Designing a minibinder against a GCN5-related N-acetyltransferase

The target was a GCN5-related N-acetyltransferase with this sequence: MSVTVEATRVERGDDEFVDAAWKLKEDIRAEEGILRQRRRFFEDAYRRSTVYVYYNRGHDPNLIGFAAVRRDGYMLFLAVDSAYRNKGFGKRLIARAVENYESVSCHARTTNQSAMQFYRHIGFEVQRRIDNYYEDGGDAYYLSLGDDDGIIDRLQGLLSR

The starting design was a 70-residue minibinder: QKPLTEEDFKEIMRRLKKKFGVPESELKKLEYLKKKFGFKSLEKFKNWLFHYLVYQEFMDKEEVEELLKQ

Predicted starting complex, target first:
């Protein structure tokens, strides 16, 4: 079996691989039983992000995984094809992102034990818990890797006024 | 902490529509969620809304900070 891994960086405003990324994200969502996200929302988010991609150019080409990161370092999406899980691609995608950002941040459901184990293993720290973050009322942890305190401090200052 | 009043909520929605061009469908969704979650505190609502807008609507952090200024 031939696998030829290609690493690609998709610049903001471009949508190369957006269809493959959507399918991968939806396959994982359906597997986890999470509510369906609107395709247009995903496409808009994708185009506003720098997207780090691993793609198999080998015999049976497919998207291995991607990470979509906004200008401010927020990681909107991180997904790895199930056939490539536990082979380090998630960590490699995050490593590529941190090369270009002072910090990388994201949210994860407080009840998603496997995602939390993964993020903590890589070095993400829980910064805070957000009640009712998701439409279904689910809570989230806000996580960061790197120095991220300035945003939280600024928001707290604004909310105290 | 200050309570969340209908005047506060309407002003925030007005700013979202006029300054930031948020579609009416999203404004109606925010109104639904505000009612569903029953926010009593202006501070708790602003904090929740910041995270919702920055990370679901892809507004810049600076834009949402400006929205939430008095």
């Amino acid at each position: 079996m031939s696998v030829t891994v290609e690493a690609t960086r998709v610049e903001r405003g471009d949508d190369e691989f957006v269809d493959a990324a959507w399918k991968l994200k939806e396959d994982i969502r359906a597997e986890e039983g999470i509510l369906r996200q609107r395709r247009r929302f995903f496409e808009d988010a994708y185009r506003r992000s720098t997207v780090y991609v691993y793609y198999n150019r080998g015999h049976d080409p497919n998207l291995i995984g991607f990470a979509a990161v906004r200008r401010d370092g927020y990681m909107l999406f991180l997904a790895v094809d199930s056939a490539y899980r536990n082979k380090g691609f998630g960590k490699r995608l995050i490593a590529r992102a941190v090369e270009n950002y002072e910090s990388v941040s994201c949210h994860a459901r407080t009840t998603n034990q496997s995602a939390m184990q993964f993020y903590r293993h890589i070095g993400f720290e829980v910064q805070r818990r957000i009640d009712n973050y998701y439409e279904d009322g689910g809570d989230a942890y806000y996580l960061s890797l790197g120095d991220d305190d300035g945003i939280i401090d600024r928001l707290q200052g604004l909310l105290s006024r | 902490q200050k309570p969340l009043t209908e005047e506060d909520f309407k002003e925030i929605m007005r700013r979202l529509k006029k300054k930031f061009g948020v579609p009416e469908s999203e404004l109606k969704k925010l109104e639904y969620l505000k009612k569903k979650f029953g926010f009593k505190s202006l501070e708790k609502f602003k904090n929740w809304l910041f995270h919702y807008l920055v990370y679901q609507e892809f507004m810049d952090k600076e834009e949402v900070e400006e929205l939430l200024k008095q």

The site took in the target's strand residues His107, Arg128, Ile130 and Tyr142, the loop from Asp131 to Gly137, and a patch around Arg70 and Tyr74. The binder's third helix lay across this surface, with its second helix beside the loop. All structures were computed, and each outcome reflects how a prediction model rated the interface, with nothing measured. Every variant was made from the best design so far, the parent sequence.

The first variant combined Lys29→Val with Lys36→Arg, and it ranked far lower. From the binder's second helix, Lys29 had formed a salt bridge with the target's Glu135, while Lys36 hydrogen-bonded to that residue's backbone. The variant could not be placed reliably. Valine cannot make a salt bridge, but either change may have contributed.

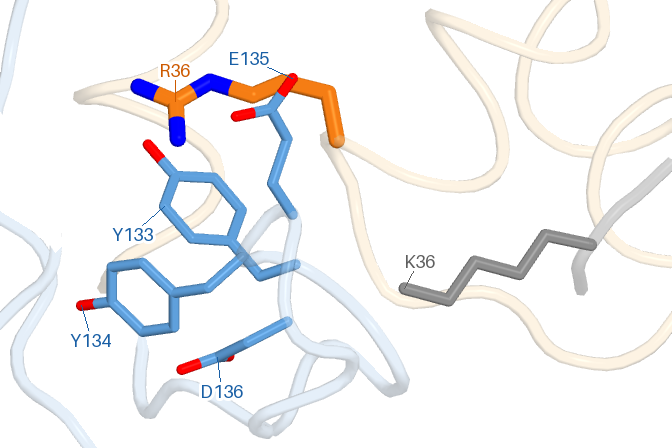
Lys36→Arg overlaid on the parent's pose, with the old side chain gray, the new one orange and target residues Tyr133 to Asp136 blue. These views use one predicted model apiece and draw its polar contacts as dashes; the text counts only contacts that most of the models share.

Phe37→Asn together with Glu43→Ala ranked lower than the parent sequence. Phe37, also in the second helix, had rested against the target's Asn132 and Gly137, whereas Glu43, in the third, only grazed the target's Leu159. Losing the ring seems the likelier cause, though the changes were not separated and the new pose was uncertain.

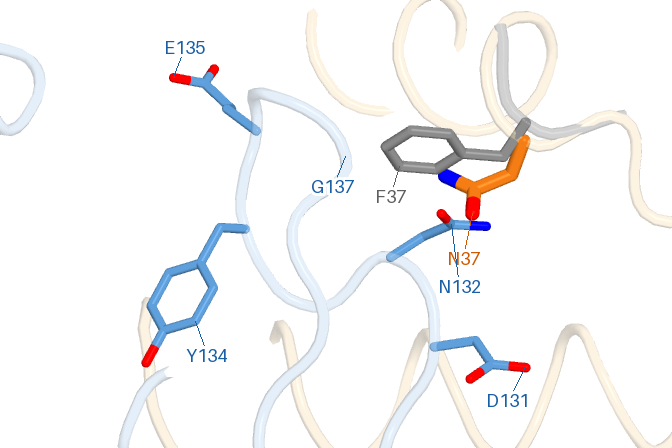
Phe37→Asn overlaid on the parent's pose, near target Asn132, Glu135 and Gly137.

With Lys29→Glu alone, the design ranked far lower. No dependable pose emerged, but the change swapped the positive partner of the target's Glu135 for another negative charge. Loss of the salt bridge, perhaps compounded by repulsion, is a reasonable explanation.

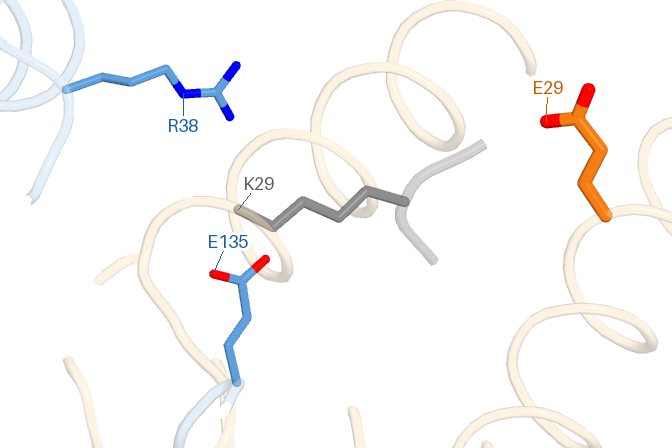
Lys29→Glu overlaid on the parent's pose, with target Arg38 and Glu135.

Glu57→Gly, at the end of the third helix, ranked higher and entered the parent sequence. The glutamate had only brushed the target's Arg48, and glycine made no lasting contact. Elsewhere, binder Asn47 now leaned on target Arg128, while binder Lys46 left target Leu159 and binder Lys61 lost its salt bridge to target Asp72. Glycine's flexible backbone may have let the helix settle differently, but the contacts give no clear reason for the gain.

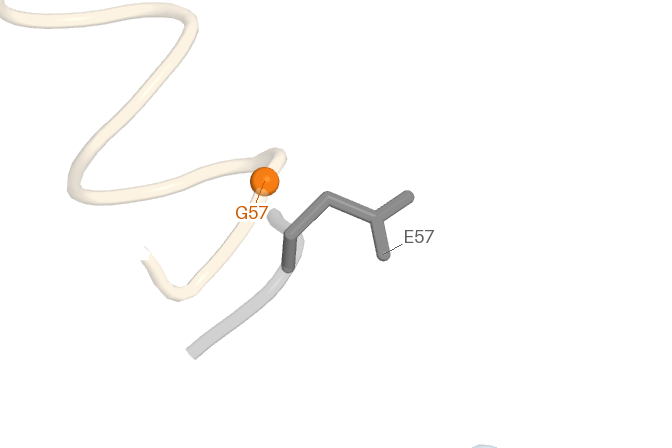
Glu57→Gly, with no target residue near enough to be drawn.

Next came Trp48→His in the third helix, which ranked far lower. Tryptophan had lain against the target's Ile130 and hydrogen-bonded to the backbone of its Asn132. Histidine can also donate a hydrogen bond, but its smaller ring may be unable to do both jobs at once. The variant's placement was too uncertain to check this.

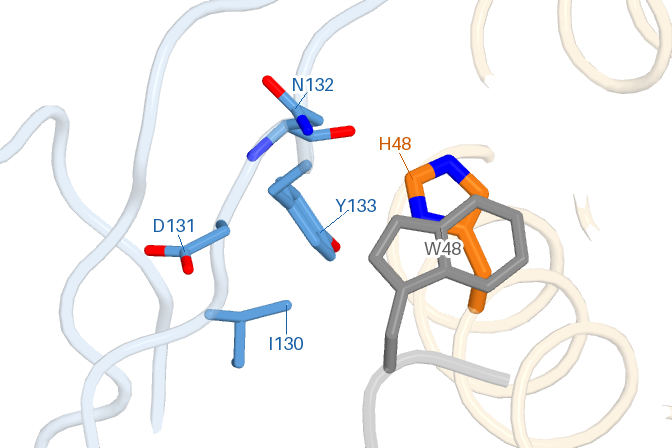
Trp48→His beside target residues Ile130 to Tyr133.

A variant carrying Lys29→Thr and Gln56→Lys ranked far lower. In the parent, Lys29 paired with the target's Glu135, and Gln56, in the third helix, sat against the target's Tyr133 and hydrogen-bonded to its backbone. Both holds on the loop were probably disturbed, although there was no trustworthy pose to inspect.

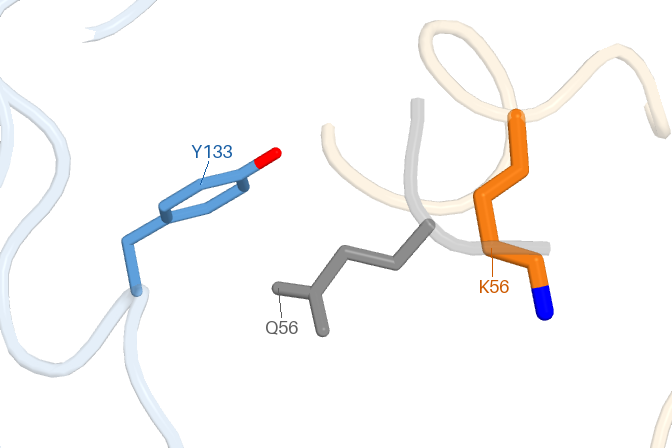
Gln56→Lys overlaid on the parent's pose, next to target Tyr133.

When Tyr52→Lys was paired with Val54→Ala, the result ranked far lower, with no settled position on the target. Tyr52 had only skimmed the target's Tyr133 and Glu135, and Val54 bonded to the target's Arg70 through its own backbone, which alanine retains. These contacts explain little; perhaps one or both side chains helped support the third helix within the binder.

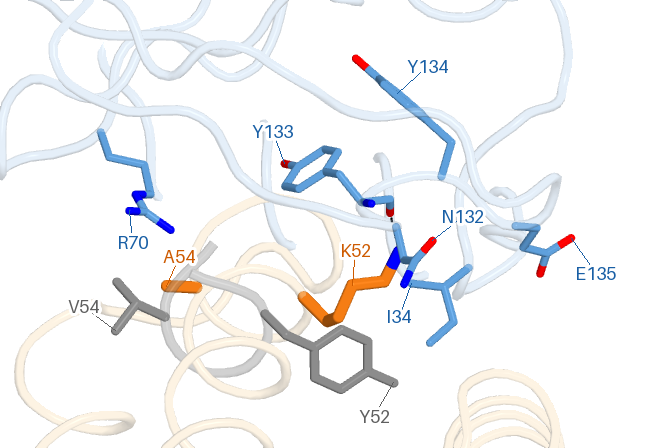
Tyr52→Lys and Val54→Ala, with target residues including Arg70, Tyr133 and Glu135.

Phe58→Gly with Glu65→Lys ranked higher, and both changes were carried forward. Phe58, in the loop after the third helix, had nestled against the target's Phe41 and Leu76, whereas glycine merely brushed the target's Arg70. Position 65, in the fourth helix, had no steady contact in either parent or variant. Giving up hydrophobic packing is usually costly, so the contacts leave this gain unexplained, and neither change can claim it alone.

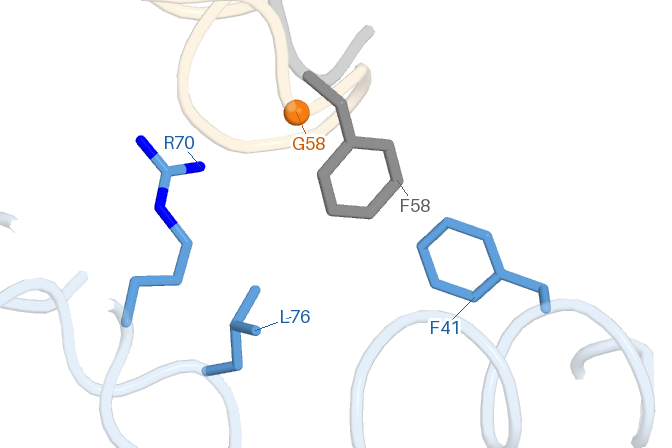
Phe58→Gly among target Phe41, Arg70 and Leu76.

The third-helix change Asn47→Glu ranked higher and was kept. Asparagine had hydrogen-bonded to the target's Arg128. Glutamate formed a salt bridge there and, being a carbon longer, also reached the target's Ile130. The benefit could have come from the charge, the added packing, or both.

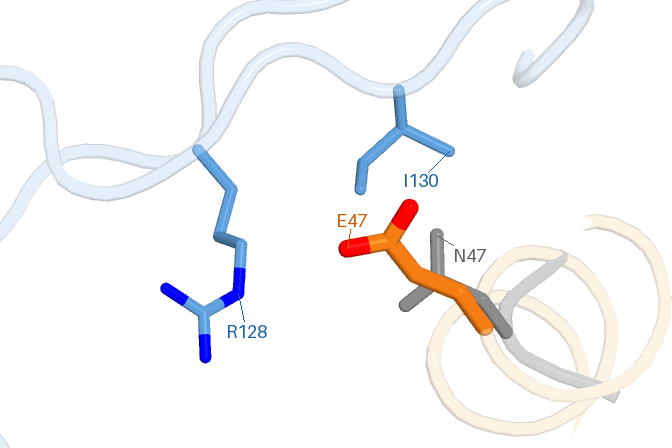
Asn47→Glu with target Arg128 and Ile130.

Combining Phe37→Ser and Trp48→Glu gave a variant that ranked far lower. Phe37 had covered the target's Asn132, Glu135 and Gly137, and Trp48 had hydrogen-bonded to the backbone of that same Asn132. The new pose was unreliable, but serine offers little packing surface and a charged glutamate cannot donate a hydrogen bond, so either could have been responsible.

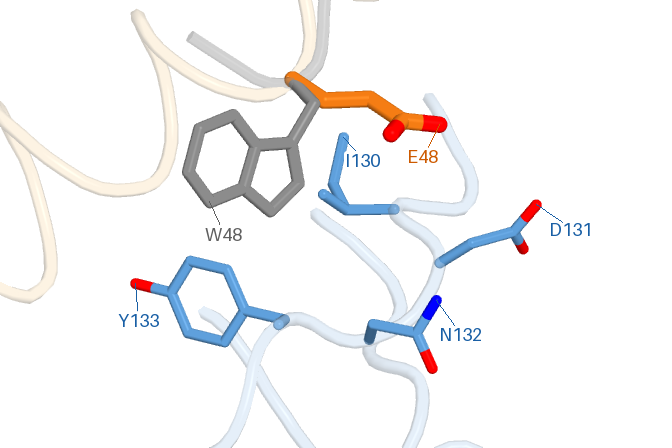
Trp48→Glu alongside target residues Ile130 to Tyr133.

Gln56→Tyr ranked far lower than the parent sequence. The tyrosine lay against the target's Glu135, giving up both the packing and the backbone hydrogen bond that glutamine had made with the target's Tyr133. A bulky ring was apparently no substitute for a slender amide placed to meet the loop's backbone.

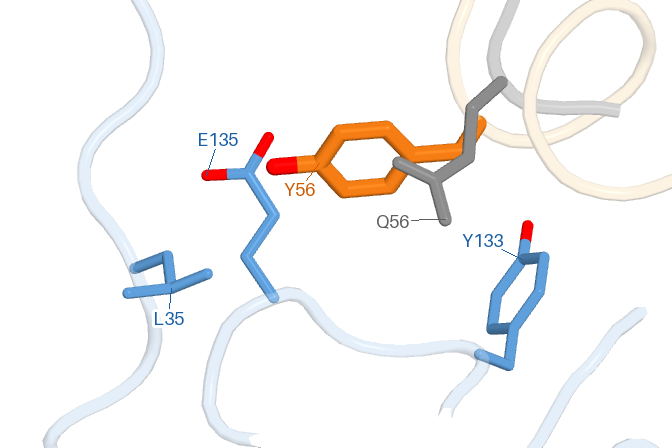
Gln56→Tyr with target Leu35, Tyr133 and Glu135.

After the single change Phe37→Met, the design ranked far lower. Methionine still touched the target's Asn132 but no longer met its Glu135 or Gly137. This suggests that being hydrophobic was not enough, and that the broad, flat face of a ring suited the loop better than a flexible chain.

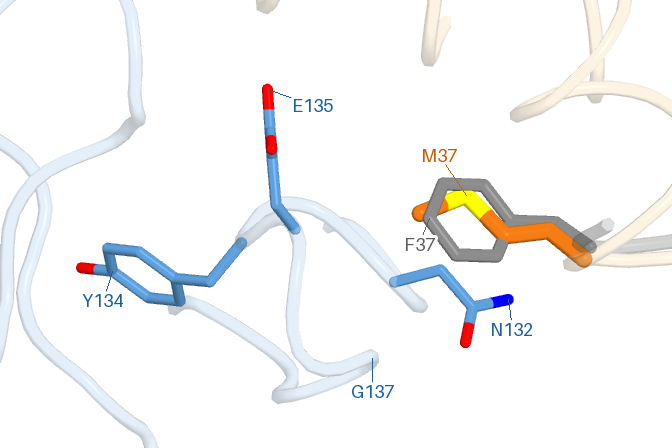
Phe37→Met near target Asn132, Tyr134, Glu135 and Gly137.

Glu47→Asp and Gly58→Ser, made together, ranked lower. Aspartate preserved the salt bridge to the target's Arg128 but lost contact with its Ile130, while serine only grazed the target's Arg48 and Arg70. The shorter reach at position 47 is a plausible cause, though replacing the glycine may also have mattered.

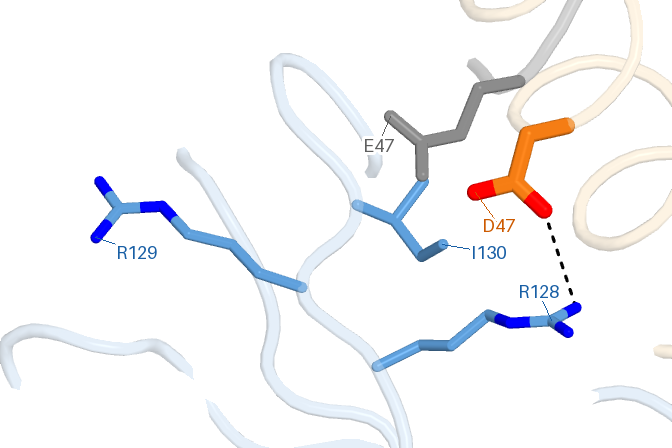
Glu47→Asp beside target Arg128, Arg129 and Ile130.

The variant with His51→Asp, in the middle of the third helix, ranked lower. Histidine had hydrogen-bonded to the target's His107 and fitted against its Ile130, Tyr133 and Tyr142. Aspartate kept all but the Tyr142 contact and formed a salt bridge with target Arg128, but binder Glu47 lost its own bridge to that arginine. The two acids seem to have competed for one partner, so the new bridge came at the price of an old one and some packing.

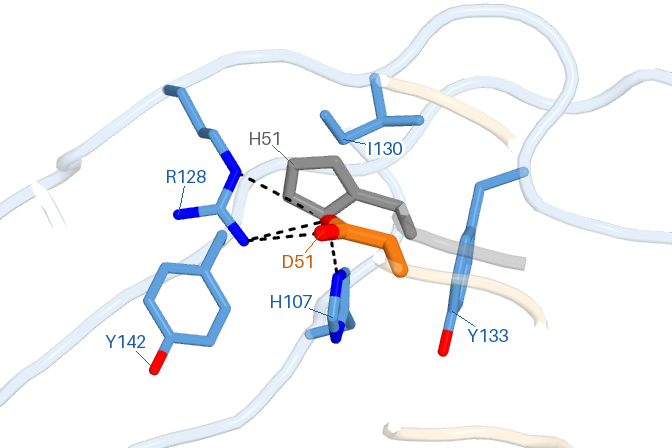
His51→Asp among target His107, Arg128, Ile130, Tyr133 and Tyr142.

For Lys29→Gln, the ranking was far lower. Glutamine is long and polar but neutral, and the salt bridge with the target's Glu135 dwindled to a glancing touch. Since no negative charge was introduced here, losing the positive one appears sufficient, which fits every other replacement of this lysine.

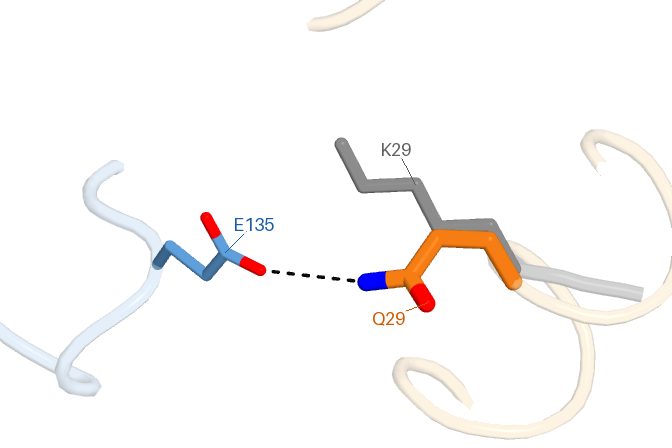
Lys29→Gln with target Glu135.

His51→Asn plus Gly58→Leu ranked far lower and yielded no convincing pose. The variant removed the ring that had sat among the target's His107, Ile130, Tyr133 and Tyr142, and added bulk where glycine had just brushed the target's Arg70. Lost packing, a more constrained binder loop, or both could account for it.

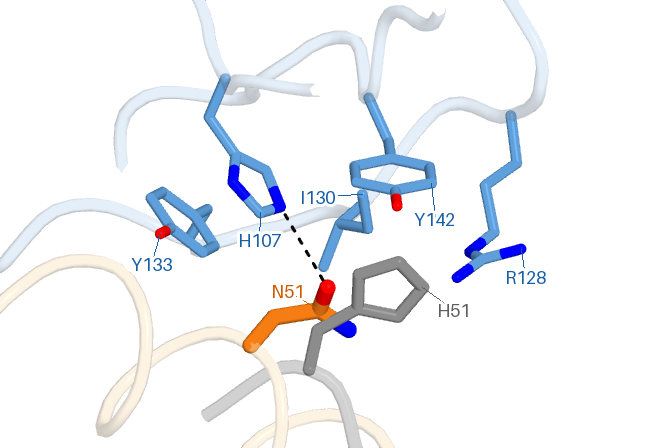
His51→Asn near target His107, Arg128, Ile130, Tyr133 and Tyr142.

Glu47→Leu ranked about level with the parent sequence, which kept its glutamate. Leucine made no salt bridge, but it rested against the target's Arg128, Ile130 and Leu159. Nonpolar packing could apparently stand in for charge here. Glutamate and leucine both reached Ile130, which asparagine and aspartate did not.

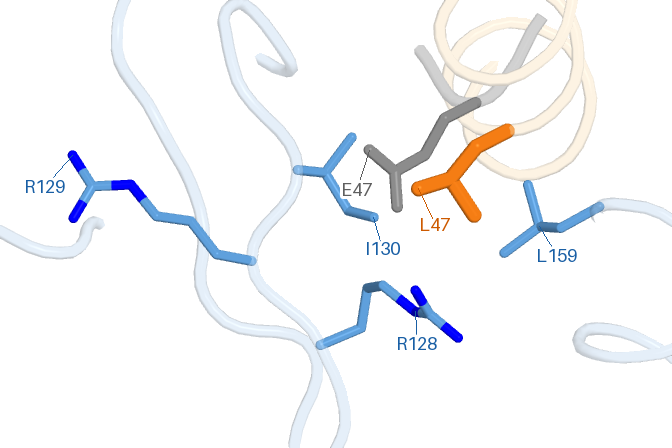
Glu47→Leu with target Arg128, Arg129, Ile130 and Leu159.

The best design carried Asn47→Glu, Glu57→Gly, Phe58→Gly and Glu65→Lys. It ranked far higher than the start, had a confidently predicted interface, and read as follows: QKPLTEEDFKEIMRRLKKKFGVPESELKKLEYLKKKFGFKSLEKFKEWLFHYLVYQGGMDKEEVKELLKQ

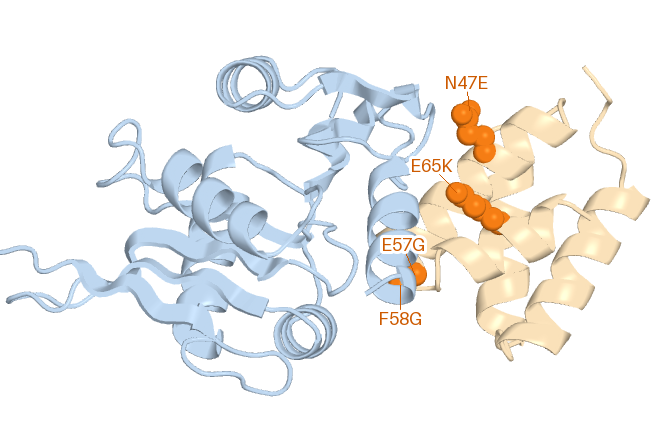
The whole final complex, with the target pale blue, the binder pale orange and the side chains that differ from the start as orange spheres.

Taken together, the predictions favored a binder that held the target's Asn132 to Gly137 loop from several directions. That meant a positive lysine at binder position 29 for Glu135, a phenylalanine ring at 37 to cover the loop, and tryptophan at 48 and glutamine at 56 to hydrogen-bond to its backbone. Over the target's strands, they favored histidine at 51 and a side chain at 47, glutamate or leucine, able to meet both Arg128 and Ile130. The binder's Lys36, Val54 and Tyr55 also made contacts in the final model, the tyrosine against the target's Tyr74, His107 and Tyr142, but none was tested on its own.

Where the third helix ended, the predictions favored glycine at 57 and, in company with lysine at 65, glycine at 58. They argued against removing the charge at 29, replacing the aromatic side chains at 37 and 48 with smaller ones, trading the amide at 56 for a ring, or putting an acid at 51 where it might compete for the target's Arg128.